A nanobody against a bacterial polymerase nucleotidyl transferase domain

The surface covered by the nanobody on this target, a bacterial polymerase nucleotidyl transferase domain-containing protein, spanned a helix bearing adjacent phenylalanines, a strand of acidic and aliphatic residues, and neighboring loops and helical turns. All structures and outcomes here were computed, so every statement about binding is a prediction from a modeled interface and not a measurement.

Target sequence: MRRTDILNVLRQHLPMLRERFGVRELAVFGSTARDEASDRSDIDVLVTFETGAHVGFFKLAELKDFLEGALGMPVDLLTPASLHPRIRDRVLKEAVRAG

Starting nanobody: QVQLVESGGGSVQAGGSLRLSCAASGSIDSIYTMAWFRQAPGKGREGVAVIGSSTSINDAVKGRFTISQDNAKNTLYLQMNSLKPEDTAMYYCAAAKYRLIGGLGYSPELYDYWGQGTQVTVSS

Folding the sequences together gives this model.
Amino acid sequence: MRRTDILNVLRQHLPMLRERFGVRELAVFGSTARDEASDRSDIDVLVTFETGAHVGFFKLAELKDFLEGALGMPVDLLTPASLHPRIRDRVLKEAVRAG
Amino acid sequence: QVQLVESGGGSVQAGGSLRLSCAASGSIDSIYTMAWFRQAPGKGREGVAVIGSSTSINDAVKGRFTISQDNAKNTLYLQMNSLKPEDTAMYYCAAAKYRLIGGLGYSPELYDYWGQGTQVTVSS
């Protein structure tokens, strides 16, 4: 999938993701954000949740499964808190928002 | 502070099966990778299976062991089938504060929380 196709799928689902999962923003990063992904690449997705939400390993699993179903591709789902400090600023800077 | 408690270990004959459980409690929404490690006597800790964004299984147990999770119970599982004497070890559950990618999930020094372990003994 091209970056624009991935972003369009994410945008299409965003209202439901906000209502069901408390998602505030979705973005892509890594090779997907640079439009350099191969067919073998995971889609790197950065998610932020509504203020006060605490979402980690167990709660992310349902959202990950939903996104993989919607995109038809493996998804690496991360939050800003899950990013190692050494790479966090770079990932946040390169991320391309779906909305 | 995260607490991990393993259970399900025991003695079994070769060819048998066991299911290990790891119940997580405390600040569990602050962890992003979970894994099973094992340690045989006189050896270092060896990564067995990792769940992060994707699932990874050590080649030594691929096709025999399956890692899974029950998110409602905050529990990680290791289903161990076709057990062999060389699988005898103390099995540990581990969790990390960050998402560990690729082979990094098998590096025990990158994990922040550890359970007490549960013994698995496989007799011939």

Residues are numbered sequentially along each chain, not by an antibody scheme. Swapped residues always belong to the nanobody, and each variant was compared with the parent, the best design up to that point.

The first variant combined Y32→Q in CDR1 with S53→W in CDR2. Y32 had hydrogen-bonded to the backbone of target V55 and lay against G56, L60, A81 and S82, while S53 had hydrogen-bonded to target D76 and, through its backbone, to K64. The calculation strongly disfavored the pair, and no reliable binding pose emerged. Losing the ring, crowding the strand with tryptophan, or both could have been responsible.

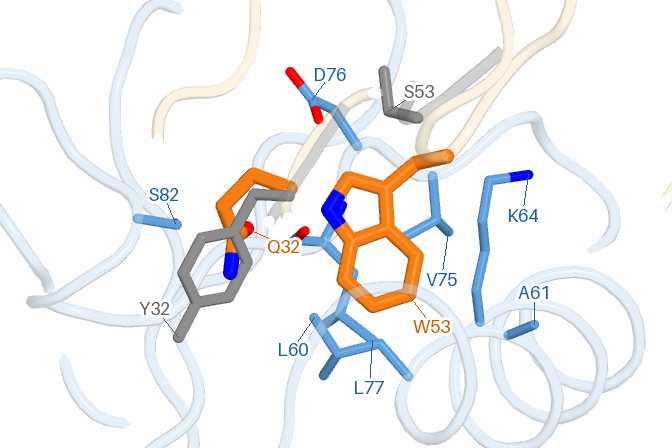
S53→W and Y32→Q overlaid on the parent's pose near target L60, K64, D76 and S82, with old side chains gray, new ones orange and target residues blue. In every panel, a dashed line is a polar contact in that particular model; the description keeps to bonds found in a majority of the models.

D29→Y and M34→W both lay in CDR1. D29 had touched target H54 and formed a salt bridge with K59, and M34 had rested on target F57 and F58. These swaps were predicted to destabilize the complex severely, leaving its arrangement uncertain. A rigid indole may not have fitted where flexible methionine did, although the loss of aspartate could also have contributed.

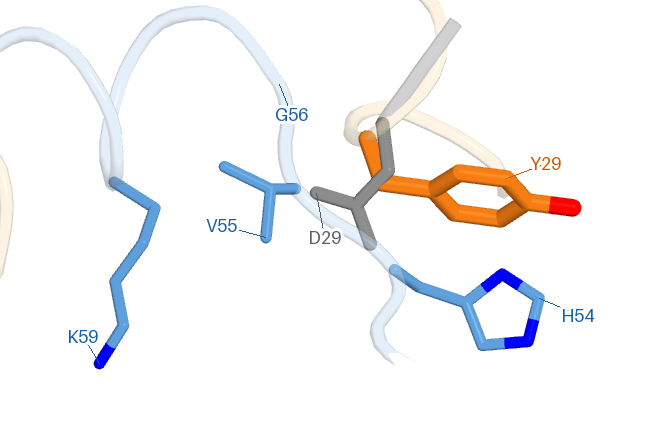
D29→Y beside target H54, V55, G56 and K59.

I28→S was paired with Y32→K, replacing an isoleucine that contacted target F58 and the tyrosine between target G56, L60, A81 and S82. This variant was heavily disfavored and could not be placed with confidence. Both swaps put polar groups where hydrocarbon had met the target, which probably weakened the modeled packing.

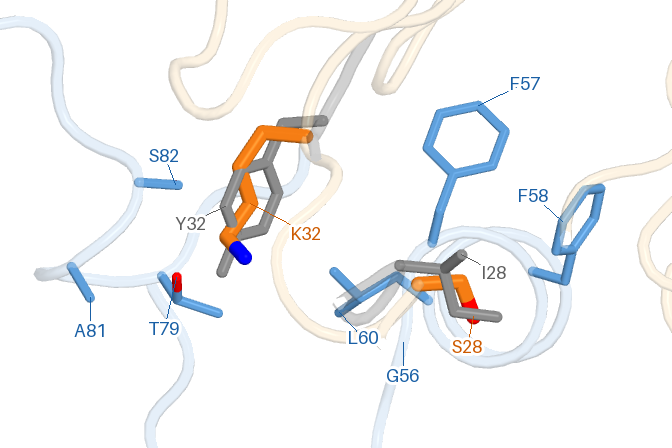
Y32→K and I28→S near target G56, F58, L60 and S82.

D29→I and I31→F altered the salt-bridge partner of target K59 and a residue whose backbone hydrogen-bonded to that of target F57. Predicted stability was essentially unchanged, and the parent was retained. I29 lay against target H54 and V55 with no salt bridge, while F31 kept the backbone bond and added contact with F57 and F58. Either the salt bridge mattered little or the new packing compensated for it.

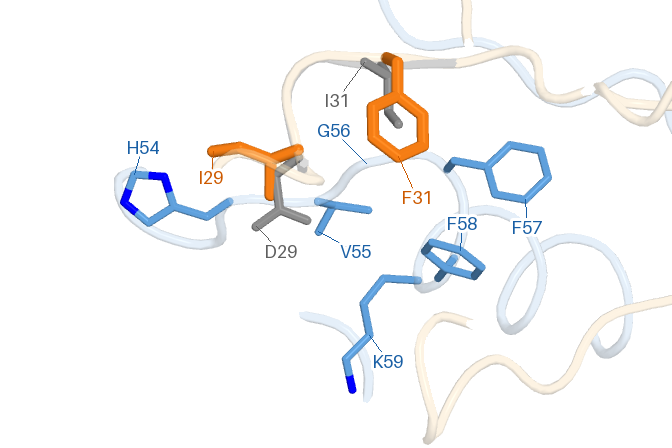
D29→I and I31→F along target H54 to K59.

Y32→P and S53→H revisited the tyrosine against target L60 and the serine bonded to target D76. The calculation disfavored them by a wide margin and gave no dependable pose. Proline can neither fill a tyrosine's space nor donate a backbone hydrogen bond, and histidine is much larger than serine, so either might have disturbed the fit.

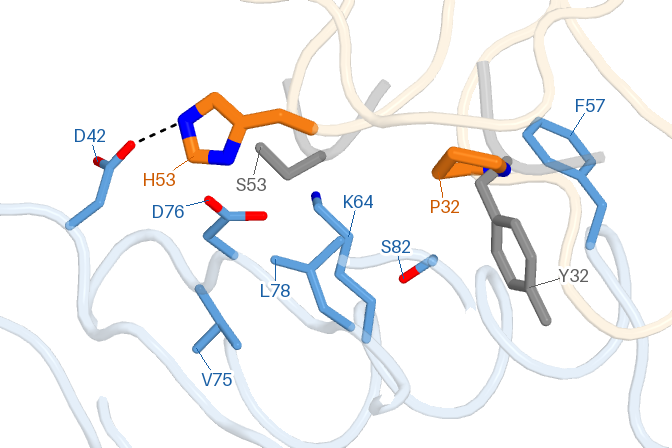
S53→H and Y32→P near target F57, K64, D76 and S82.

In CDR3, Y106→G and S107→P replaced residues with no persistent target contact. The pair was predicted to stabilize the complex, and this variant became the parent. The new residues also stayed clear of the target, so contacts did not explain the gain. Glycine followed by proline may have suited a turn in the loop.

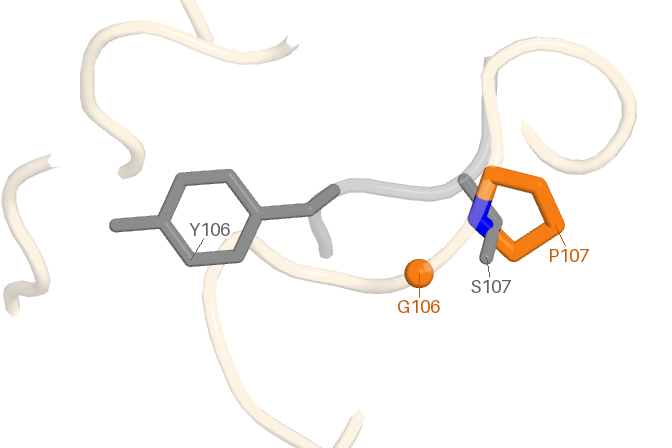
Y106→G and S107→P, with the old nanobody overlaid on the new pose and no target residue near enough to draw.

Y98→R and R99→D changed the part of CDR3 that met the target. Y98 had lain against target L83, H84 and P85, while R99 had formed a salt bridge with target D76, touched L78 and bonded backbone to backbone with S82. A large destabilization was predicted, with no trustworthy pose. Aspartate would plausibly be repelled by target D76, and arginine may have replaced the tyrosine ring poorly.

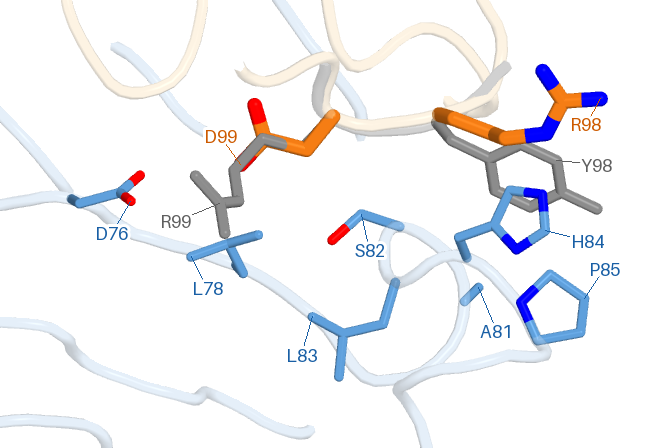
Y98→R and R99→D overlaid on the parent's pose near target D76, L78 and S82 to P85.

I28→R and Y98→H exchanged the isoleucine on target F58 and the tyrosine on target L83 to P85. The result was strongly disfavored, and the model did not settle on a binding mode. A charge beside the phenylalanine, or a smaller and more polar ring at 98, could have cost nonpolar contact.

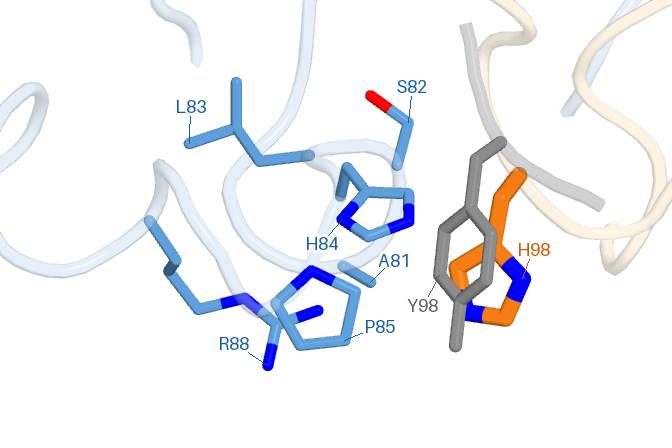
Y98→H near target L83, H84, P85 and R88.

G103→A and P108→E involved CDR3 residues that made no lasting contact with the target. The calculation was largely indifferent to them, and the parent stood. Neither replacement engaged the target, consistent with some tolerance in this part of the loop.

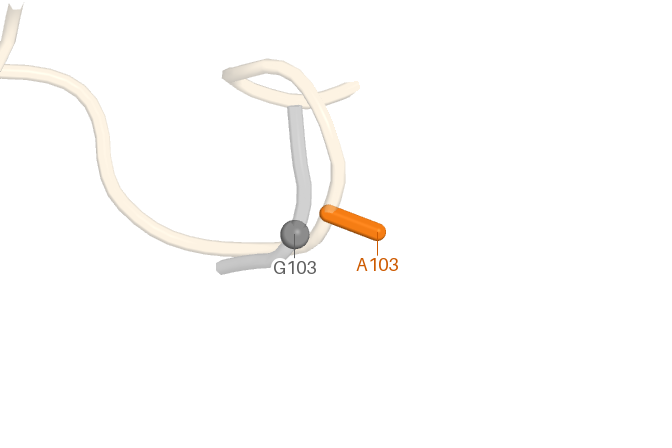
G103→A, with no target residue near enough to draw.

S53→A and S56→T were both in CDR2. In this parent, S53 touched target D76 without a persistent hydrogen bond, and nanobody S56 had no regular partner. The calculation favored the variant, and both swaps were carried forward. A53 still touched target D76, and T56 stayed out of contact. R99 lost its salt bridge with D76 but gained packing on target L60 and a hydrogen bond to the backbone of L77. This rearrangement may have supplied the benefit, though neither swap was tested alone.

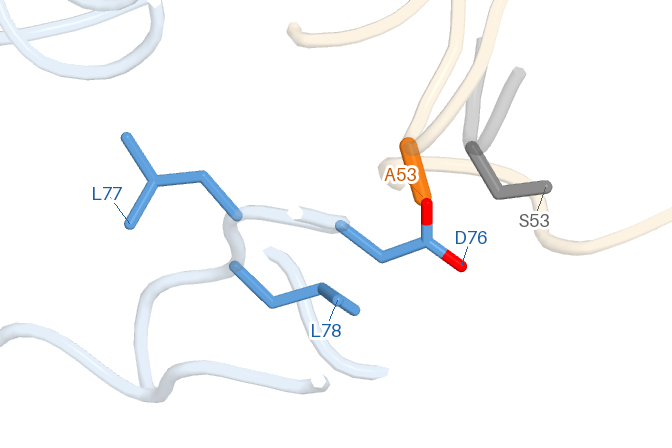
S53→A beside target D76, L77 and L78.

K97→T and Y98→W replaced a CDR3 lysine that grazed target S82 and the tyrosine lying along target S82 to P85. Together they were predicted to destabilize the complex greatly. W98 kept the same partners, T97 lost its marginal contact, and nanobody A53 gained contact with target L78. These small differences did not account for so large a penalty.

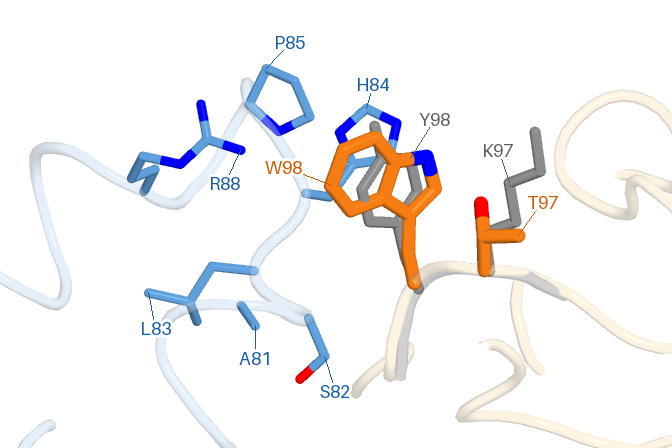
Y98→W and K97→T near target S82, L83, H84 and P85.

A53→L and S54→P changed the alanine on target D76 and a serine that brushed target D42 and D76. This pair was disfavored by the calculation. L53 reached target L78 as well as D76, P54 only skimmed D42, and R99 gained contact with target S82. However, nanobody I28, L76 and R99 lost their packing on target F58, F57 and L60, respectively. A bulkier, stiffer CDR2 may have shifted the nanobody away from the helix.

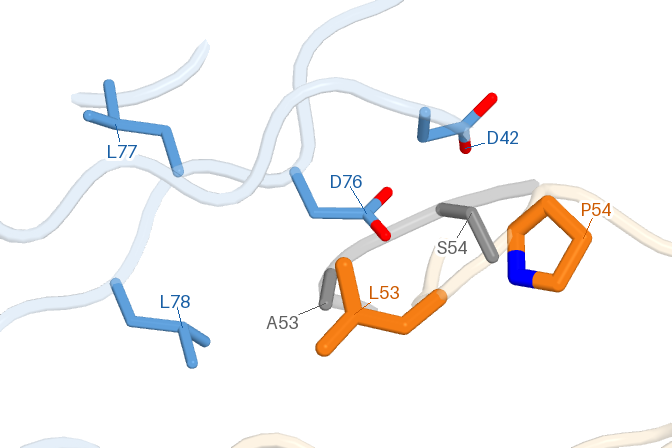
A53→L and S54→P near target D42, D76, L77 and L78.

T33→Y and M34→I affected a CDR1 threonine at the edge of target F57 and the methionine against target F57 and F58. The predicted destabilization was severe, and the pose was unresolved. Branched isoleucine may have lacked methionine's reach and adaptability, or the added tyrosine may have crowded the site.

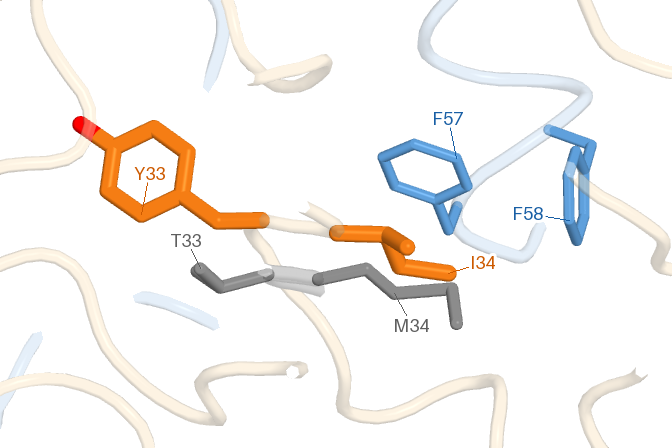
M34→I and T33→Y beside target F57 and F58.

D29→Y was next combined with R99→Y. D29 had paired with target K59, while R99 had touched target L60 and L78 and bonded to the backbones of L77 and S82. The calculation strongly disfavored this combination and found no convincing pose. Tyrosine probably could not reproduce arginine's reach and hydrogen bonding, but D29→Y had also appeared in an earlier disfavored variant.

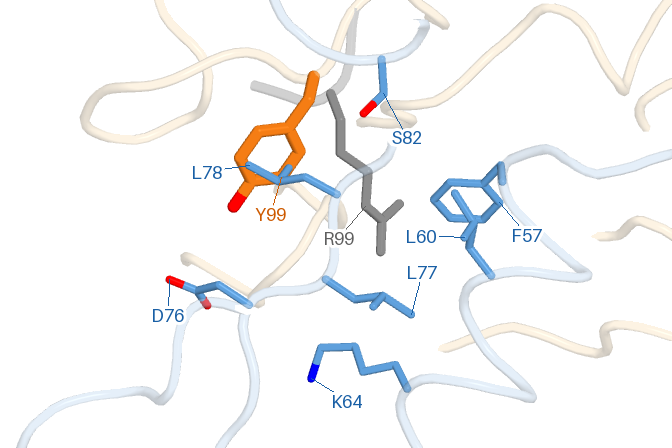
R99→Y near target L60, D76, L77, L78 and S82.

I28→F and D29→F replaced the residues that met target F58 and target H54 and K59, respectively. The swaps were predicted to destabilize the complex markedly. F28 still contacted target F58, whereas F29 retained H54 but lost K59. Since an earlier variant had lost that salt bridge without a net penalty, the bulk of the adjacent rings may also have mattered.

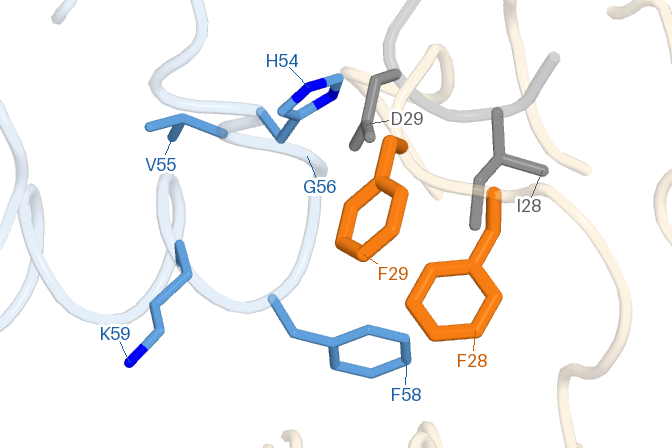
D29→F and I28→F near target H54, F58 and K59.

A96→G and L104→P changed CDR3 residues that lacked stable contact with the target. These swaps were favored by the calculation and entered the parent. Neither new residue acquired a target partner, so any explanation was indirect, perhaps a loop conformation that better presented Y98 and R99.

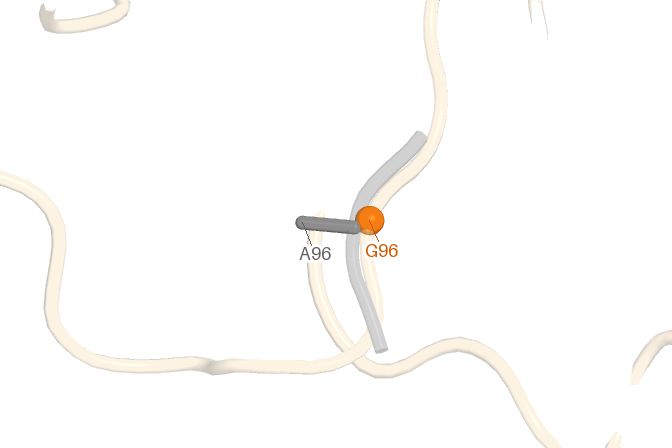
A96→G, with no target residue near enough to draw.

D29→Q and Y32→H removed the charge facing target K59 and the tyrosine against target G56, L60, A81 and S82. A large destabilization was predicted, and no credible pose was obtained. Histidine may have been too small and polar to stand in for tyrosine, although its effect could not be separated from that of glutamine.

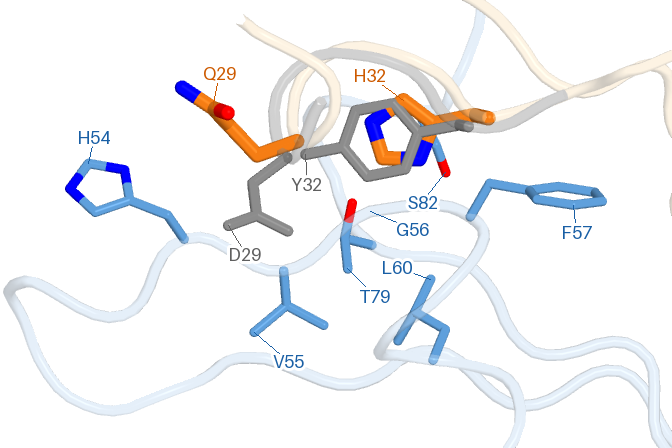
Y32→H and D29→Q near target H54, G56, L60 and S82.

The best design overall carried S53→A, S56→T, A96→G, L104→P, Y106→G and S107→P. It was strongly favored over the starting nanobody by the calculation, and its interface was modeled with confidence.

Final nanobody: QVQLVESGGGSVQAGGSLRLSCAASGSIDSIYTMAWFRQAPGKGREGVAVIGASTTINDAVKGRFTISQDNAKNTLYLQMNSLKPEDTAMYYCAAGKYRLIGGPGGPPELYDYWGQGTQVTVSS

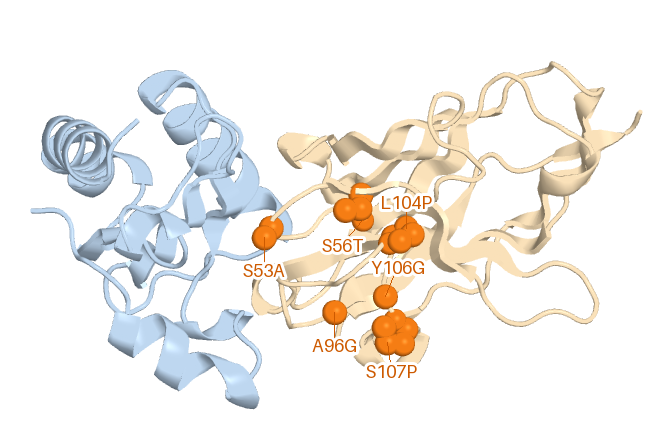
The final complex, with the target pale blue, the nanobody pale orange and side chains differing from the start as orange spheres.

Taken together, the predictions favored a binder that enclosed target F57 and F58 with aliphatic side chains at I28, M34 and I51, supported by framework A24, Q69, N71, N74 and L76 and by the backbone bond from I31. They favored tyrosine at 32, against target G56, L60, A81 and S82, and at 98, against target L83 to P85. Arginine suited position 99, where it reached target L60, L78 and the L77 backbone even without a salt bridge. A small residue suited position 53, beside target D76. Aspartate at 29 complemented target K59, although isoleucine was tolerated there alongside F31.

The calculations argued against variants with bulky residues at 53, aromatics at 29, or replacements for I28, Y32, M34, Y98 or R99, with the caution that every swap was tested in a pair. The predicted gains came from leaving those contacts in place, making small changes in CDR2, and introducing glycine and proline at CDR3 positions that did not touch the target.